Substitutions in a nanobody against a Sciscionella DUF2771 family protein

The target is a DUF2771 family protein from Sciscionella: MRRYLLPVILGSLLLLTACSAPKPGVSAFTDGDSVRMEPLQYCDVQGTNCTQNGNAAGRLEAVPGKPVQISVDGEISDAPWRVEYRMLDDAGNLSAACSPLYLPGQQFSYTVRPPQGQRLQLINVYQLGGRVTVGPRGVEFGVRGTWTALTAPGAQLPKPGEALCPNVSS

The starting nanobody is: QVQLVESGGGLVRPGGSLRLSCAASGSIAGFLLMGWYRQAPGKQRELVARILYNGDTYYADSVKGRFTISRDNAKNAVYLQMNSLKPEDTAVYYCNALDTQRDFTEYWGQGTQVTVSS

Co-folded model of the target and the binder:
């Protein structure tokens, strides 16, 4: 009796849950506030099937003089990943900075510390991998996933193809 | 600061084999890629083989099927097994590594001579 009821119930639950596979997320923390972000874009490991979610950007208002801690899910850190962030100075000049490229298992977090007088506008996280291109300049990876936190009022999503950090060079 | 030191070069007859070693003074687990280049007299330095952090490999067409690159993170070393050597393989062989932690810093060894001659 219990054996027959259990397979029927489990079968129904498995069917309901088999259609969803969560994508890895990125969390950002600053000054007691946090946001968890789903990817704007996420591809399979071959780079052939990608999903887009233009509404996935997080909002986390940065406070001048306070760092922003970025934490990535383990699946993101199973491939090379890095952080880009963009800032404005008091004169309205835009600049960008990049983290190191982290290899699998090196670390799971990065702390964004803007220089004095710079105000964060946005933070991008890239997971690399999928395709590998070897050429005279070294190795280039395809981007597998992107996550964005908007960190100032009026900050806008990056334009497609606007990444400023090199994927790989040599 | 990491230093790379090559060894295993020498004189060998055509058809012979050599195994080059590249010993690093520190951990190689954090290098994005390591590789072997060679430079023959009067020629530009050319890529021979690369090995990525994940073990994937790339070979120049002139050495495919004859050369095998490998890495051993526990020994902080990279190897080049060279089989079926030809006179055109004569060159100084250099170990190279790329570290992504310090703005893509590149490291080079001093080179080891390989001579393939009758």
């Amino acid at each position: 009796m219990r054996r027959y009821l259990l397979p029927v119930i489990l079968g129904s639950l498995l069917l309901l849950t088999a259609c969803s596979a969560p994508k890895p997320g990125v969390s950002a923390f600053t000054d007691g506030d946090s946001v968890r972000m789903e990817p704007l874009q996420y591809c399979d490991v071959q780079g052939t099937n990608c999903t887009q979610n233009g509404n996935a950007a997080g909002r986390l208002e940065a406070v001048p003089g306070k760092p922003v801690q970025i934490s990535v899910d383990g699946e993101i850190s199973d491939a090379p990943w890095r952080v880009e962030y963009r800032m404005l100075d008091d004169a309205g000049n835009l600049s960008a900075a990049c983290s190191p490229l982290y290899l699998p298992g090196q670390q799971f977090s990065y702390t964004v510390r803007p220089p004095q007088g710079q105000r964060l506008q946005l933070i991008n996280v890239y997971q690399l991998g999928g395709r590998v291109t070897v050429g005279p300049r070294g190795v280039e990876f395809g981007v597998r996933g992107t996550w964005t936190a908007l960190t100032a009022p009026g900050a806008q999503l990056p334009k497609p193809g606007e990444a400023l950090c090199p994927n790989v060079s040599s | 600061q990491v230093q790379l030191v090559e060894s295993g070069g020498g004189l060998v007859r055509p058809g012979g084999s050599l195994r080059l070693s590249c010993a690093a003074s520190g951990s190689i687990a954090g290098f994005l890629l390591m590789g072997w280049y060679r430079q023959a007299p009067g020629k530009q330095r050319e890529l021979v083989a690369r090995i990525l952090y994940n073990g994937d490999t790339y070979y120049a067409d002139s050495v495919k099927g004859r050369f095998t690159i490998s890495r051993d993170n526990a020994k902080n070393a990279v190897y080049l097994q060279m089989n079926s050597l030809k006179p055109e393989d004569t060159a100084v062989y250099y170990c190279n590594a790329l570290d992504t932690q310090r703005d893509f810093t590149e490291y080079w060894g001093q080179g080891t001579q390989v001579t393939v001659s009758s």

Let's begin at the site, numbering each chain sequentially rather than by antibody convention. The nanobody's CDR1 and CDR3 loops gather around target Leu101, while CDR2 spans target Pro80, Phe141 and the strand residues Val134 and Val139. All structures here are predicted, and each substitution's effect is computed from them rather than measured.

1. We start with Leu32Val + Phe104Ile. In CDR1, Leu32 touches target Leu101, Phe141 and Val168; in CDR3, Phe104 touches target Arg82, Leu101 and Val168. Computed binding goes down, and the starting sequence remains our working design. No reliable pose emerges. Smaller side chains may underfill this hydrophobic patch, though we cannot separate their effects.

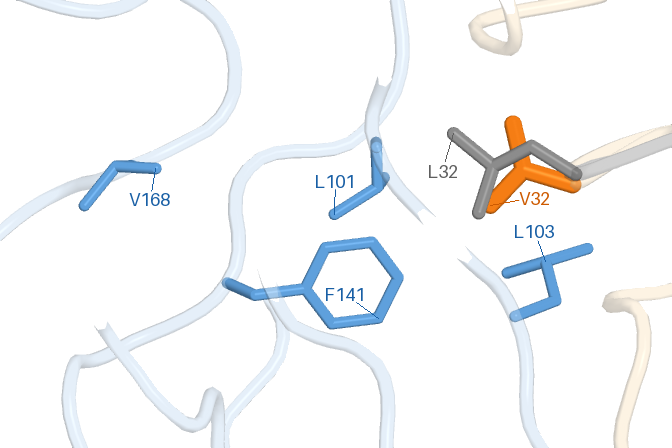
Leu32Val, with the old side chain gray, the new one orange, and target Leu101, Leu103, Phe141 and Val168 blue. Here and below, any dashes link polar atoms that lie close in one sampled model; a bond that most other predictions lack is treated as absent in the text.

2. Tyr53Phe removes the hydroxyl from a CDR2 ring lying against target Pro80, Leu103, Pro104 and Phe141. Computed binding holds about level, so we keep tyrosine. Phenylalanine meets the same residues, suggesting that the ring does the work.

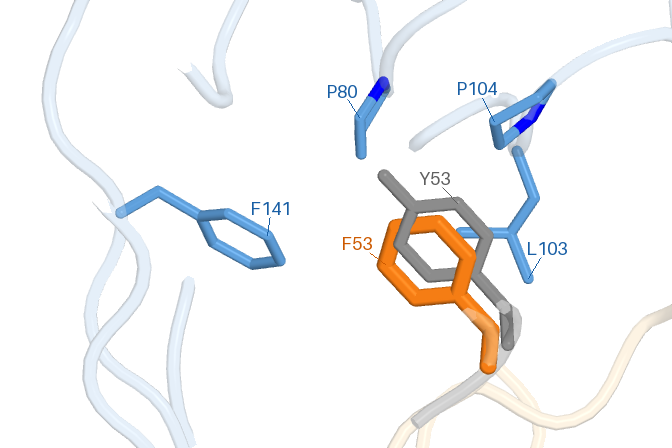
Tyr53Phe beside target Pro80, Leu103, Pro104 and Phe141.

3. Next is Leu52Arg, where CDR2 rests on target Val139. Computed binding goes down sharply. The variant cannot be placed with confidence; a long, charged side chain probably fits poorly against this nonpolar strand.

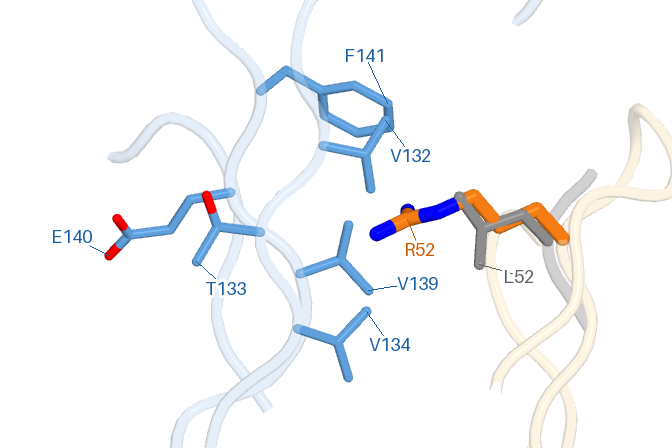
Leu52Arg laid onto the earlier pose, near target Val134, Val139 and Phe141.

4. Tyr58Val replaces the CDR2 ring that touches target Val134. Here computed binding goes down. The pose is uncertain, but valine may be too short to cover the same surface.

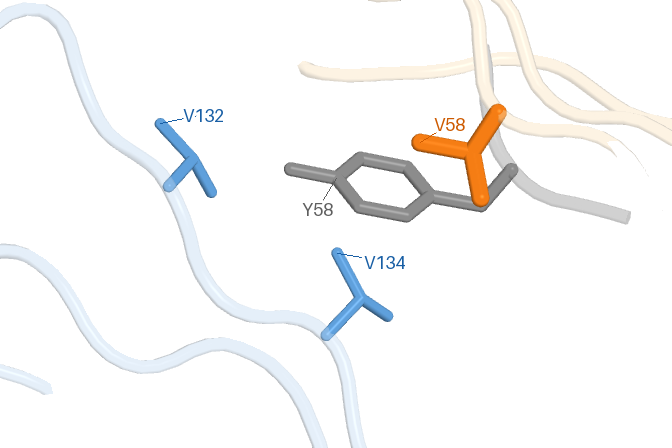
Tyr58Val with target Val132 and Val134.

5. Arg102Val changes a CDR3 residue that has no consistent partner on the target. Computed binding goes up, and this becomes the working design. Valine settles against target Cys98 and Pro100, apparently supplying hydrophobic contact that the flexible arginine did not.

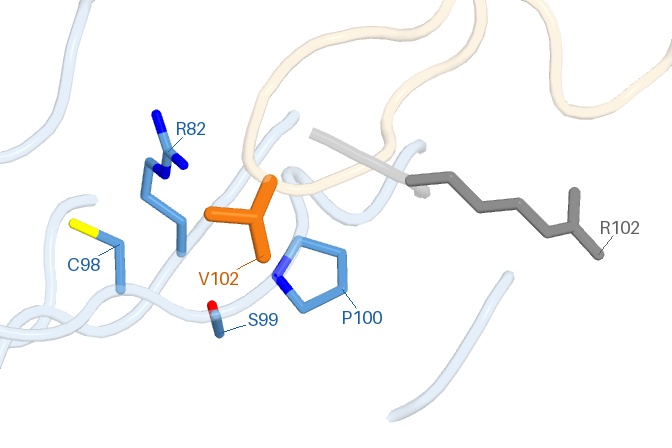
Arg102Val near target Cys98 and Pro100, with the old binder laid onto the new pose.

6. Now take Leu52Ser, with the leucine at this point touching target Val134 and Val139. Computed binding hardly moves, and leucine stays. Serine only grazes target Val132 and Val134, while binder Leu33 picks up target Gly138. Leucine's packing therefore seems dispensable.

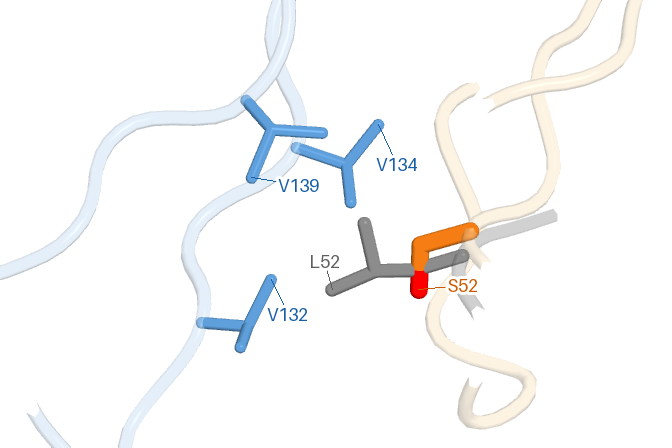
Leu52Ser with target Val132, Val134 and Val139.

7. Tyr53Trp + Phe104Tyr alters two rings, the first on target Pro80, Leu103, Pro104 and Phe141, the second on target Leu101 and Val168. Computed binding goes far down. With no dependable pose, we can only suspect that tryptophan's bulk, tyrosine's hydroxyl or both are hard to accommodate.

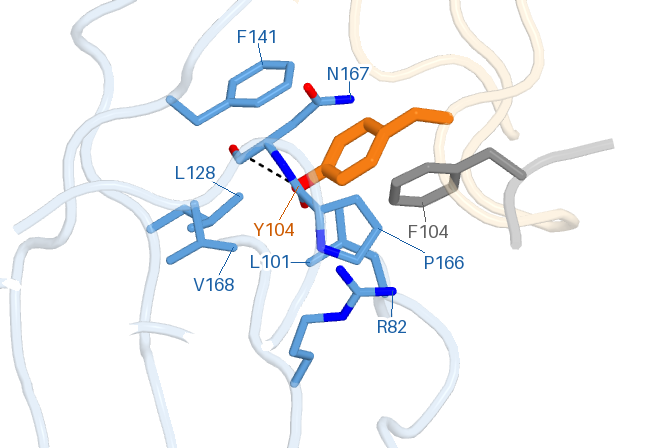
Phe104Tyr among target Arg82, Leu101, Phe141 and Val168.

8. In Phe31Leu + Leu52Trp, the original CDR1 phenylalanine just brushes target Leu103, and the CDR2 leucine sits on target Val134 and Val139. Down goes computed binding, by a wide margin, and no convincing complex forms. Crowding at position 52 would fit the arginine and serine results, but Phe31Leu may contribute.

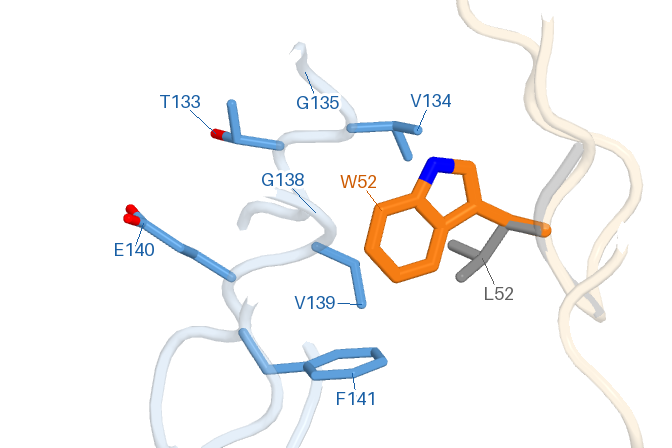
Leu52Trp laid onto the earlier pose, near target Val134, Val139 and Phe141.

9. Consider Arg50Tyr + Thr100Lys. Arg50 in CDR2 hydrogen-bonds to the backbone of target Gly135 and Pro136. Thr100 in CDR3 hydrogen-bonds to the backbone of target Leu101 and leans against that leucine and Leu103. Computed binding goes down steeply, leaving the pose unresolved. Lysine may spoil threonine's close fit, or the rigid tyrosine may clash.

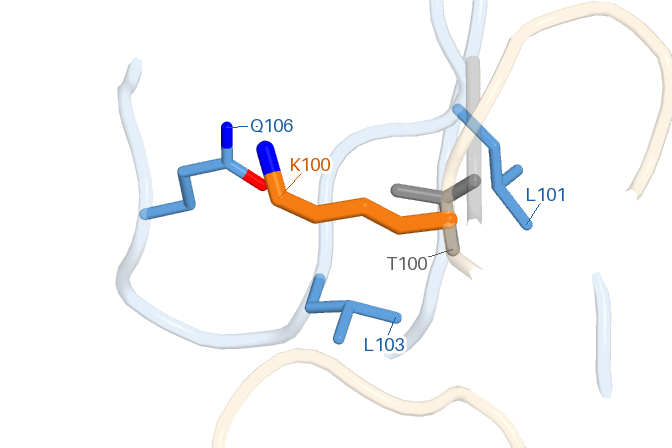
Thr100Lys with target Leu101, Leu103 and Gln106.

10. Leu33Val + Gln101Thr shortens a CDR1 residue touching target Val139 and a CDR3 residue now skimming target Pro100. Computed binding goes up, and both substitutions join the working design. Each position keeps its contact. Elsewhere, the backbone of binder Val102 gains a hydrogen bond to target Arg82, and binder Leu32 loses target Val168. The loops may be seating differently, though neither substitution can take sole credit.

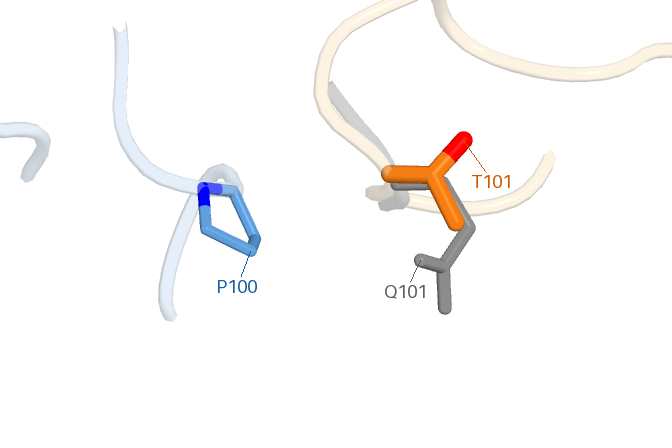
Gln101Thr beside target Pro100.

11. Ala29Arg sits in CDR1, in light contact with target Leu103 and Gln106. There is essentially no change in computed binding, so alanine remains. Arginine makes the same glancing contacts, presumably because this position lies at the rim.

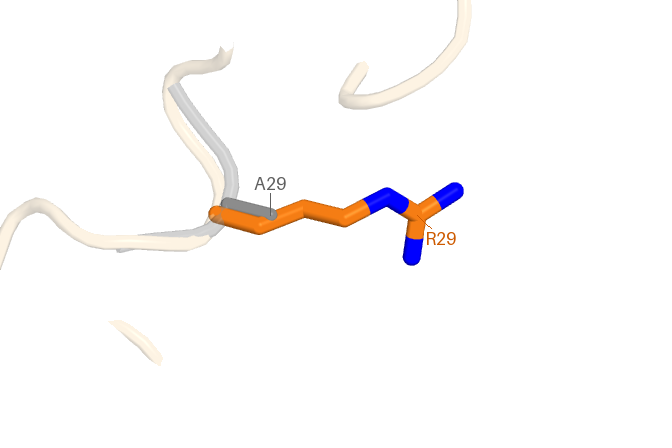
Ala29Arg, with no target residue close enough to draw.

12. Val102Thr swaps a methyl for a hydroxyl where the binder meets target Cys98 and Pro100 and bonds through its backbone to Arg82. This sends computed binding far down. Threonine retains only a faint contact with target Pro100; binder Thr100 also loses target Leu103, and binder Phe104 loses target Val168. Since the shapes are similar, polarity is the likely problem.

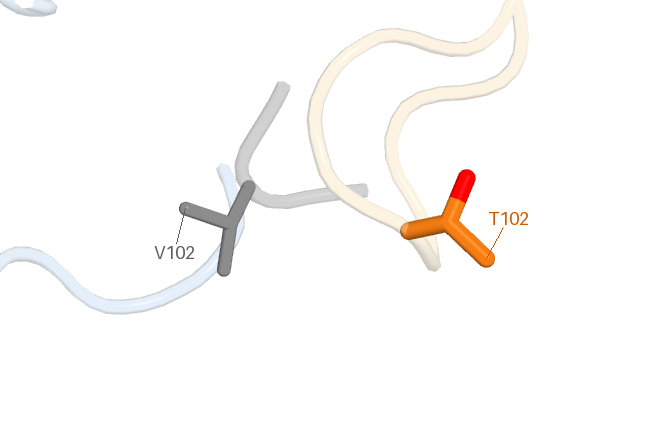
Val102Thr, with the old binder laid onto the new pose and no target residue close enough to draw.

13. Phe104Ser removes the ring lying on target Arg82, Leu101 and Val168. Computed binding goes down heavily. Serine scarcely reaches target Asn167, and the bond from binder Val102 to target Arg82 disappears. The ring probably both covers nonpolar surface and steadies CDR3.

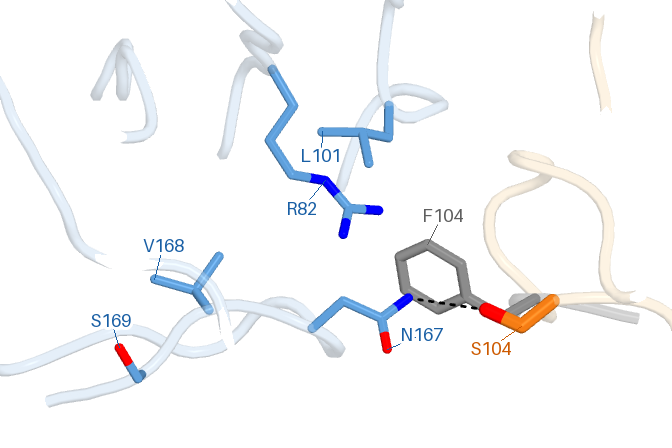
Phe104Ser with target Arg82, Leu101, Asn167 and Val168.

14. Leu32Ile moves the branch point of a side chain resting on target Leu101 and Phe141. Computed binding goes a long way down. Isoleucine keeps both partners and adds target Leu103, while binder Phe104 loses target Val168. These contacts do not explain so large a drop; exact shape may matter.

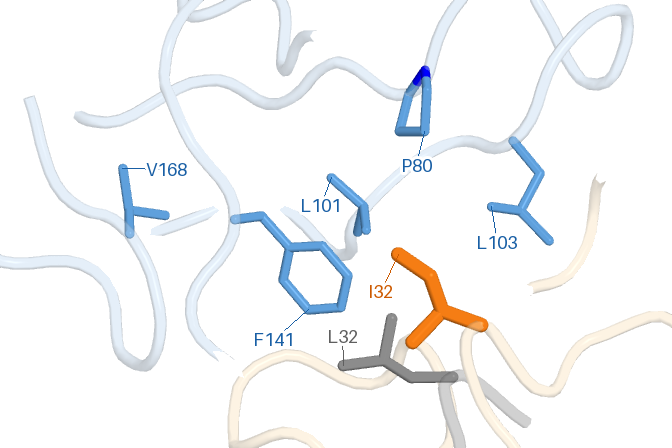
Leu32Ile among target Leu101, Leu103, Phe141 and Val168.

15. Arg50Val replaces the arginine bonded to the backbone of target Gly135 and Pro136. Computed binding goes up strongly, and we carry it forward. Valine lies against target Val139, and binder Val33 gains target Phe141. Framework Leu47 now touches target Gly138 and forms a backbone-to-backbone hydrogen bond with target Pro136. The smaller residue plausibly lets this target turn approach the framework.

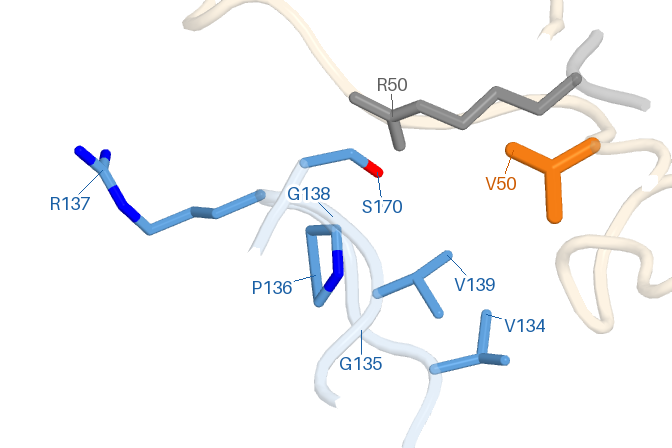
Arg50Val with target Gly135, Pro136, Gly138 and Val139.

The best design overall carries Leu33Val + Arg50Val + Gln101Thr + Arg102Val, with computed binding far above the start: QVQLVESGGGLVRPGGSLRLSCAASGSIAGFLVMGWYRQAPGKQRELVAVILYNGDTYYADSVKGRFTISRDNAKNAVYLQMNSLKPEDTAVYYCNALDTTVDFTEYWGQGTQVTVSS

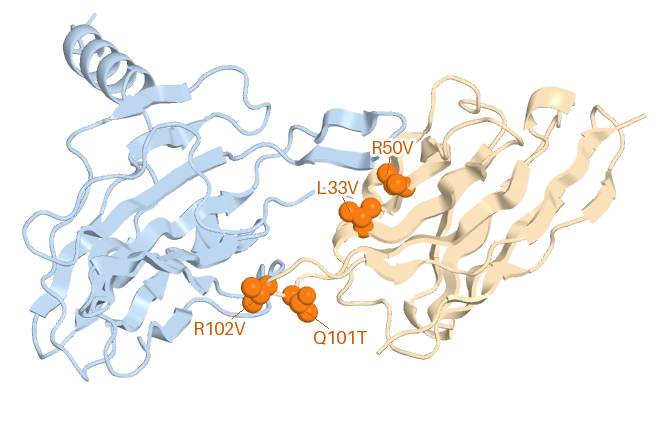
The final complex, with the target pale blue, the binder pale orange and the substituted side chains as orange spheres.

So what does this target want? The predictions favor compact hydrophobic side chains at binder positions 50 and 102. Val102 covers target Cys98 and Pro100, while Val50 meets target Val139 and appears to leave room for framework Tyr37, Glu46 and Leu47 to engage the neighboring turn. Around target Leu101, they favor leucine at binder position 32 and phenylalanine at 104, with Thr100 supplying a backbone hydrogen bond. Rings at binder positions 53 and 58 extend the nonpolar contact, and Val33 and Thr101 are supported only as a pair.

The predictions argue against polar side chains at 102 or 104, isoleucine at 32, valine at 58, and arginine or probably other bulky residues at 52. They are more forgiving of serine at 52, phenylalanine at 53 and arginine at 29.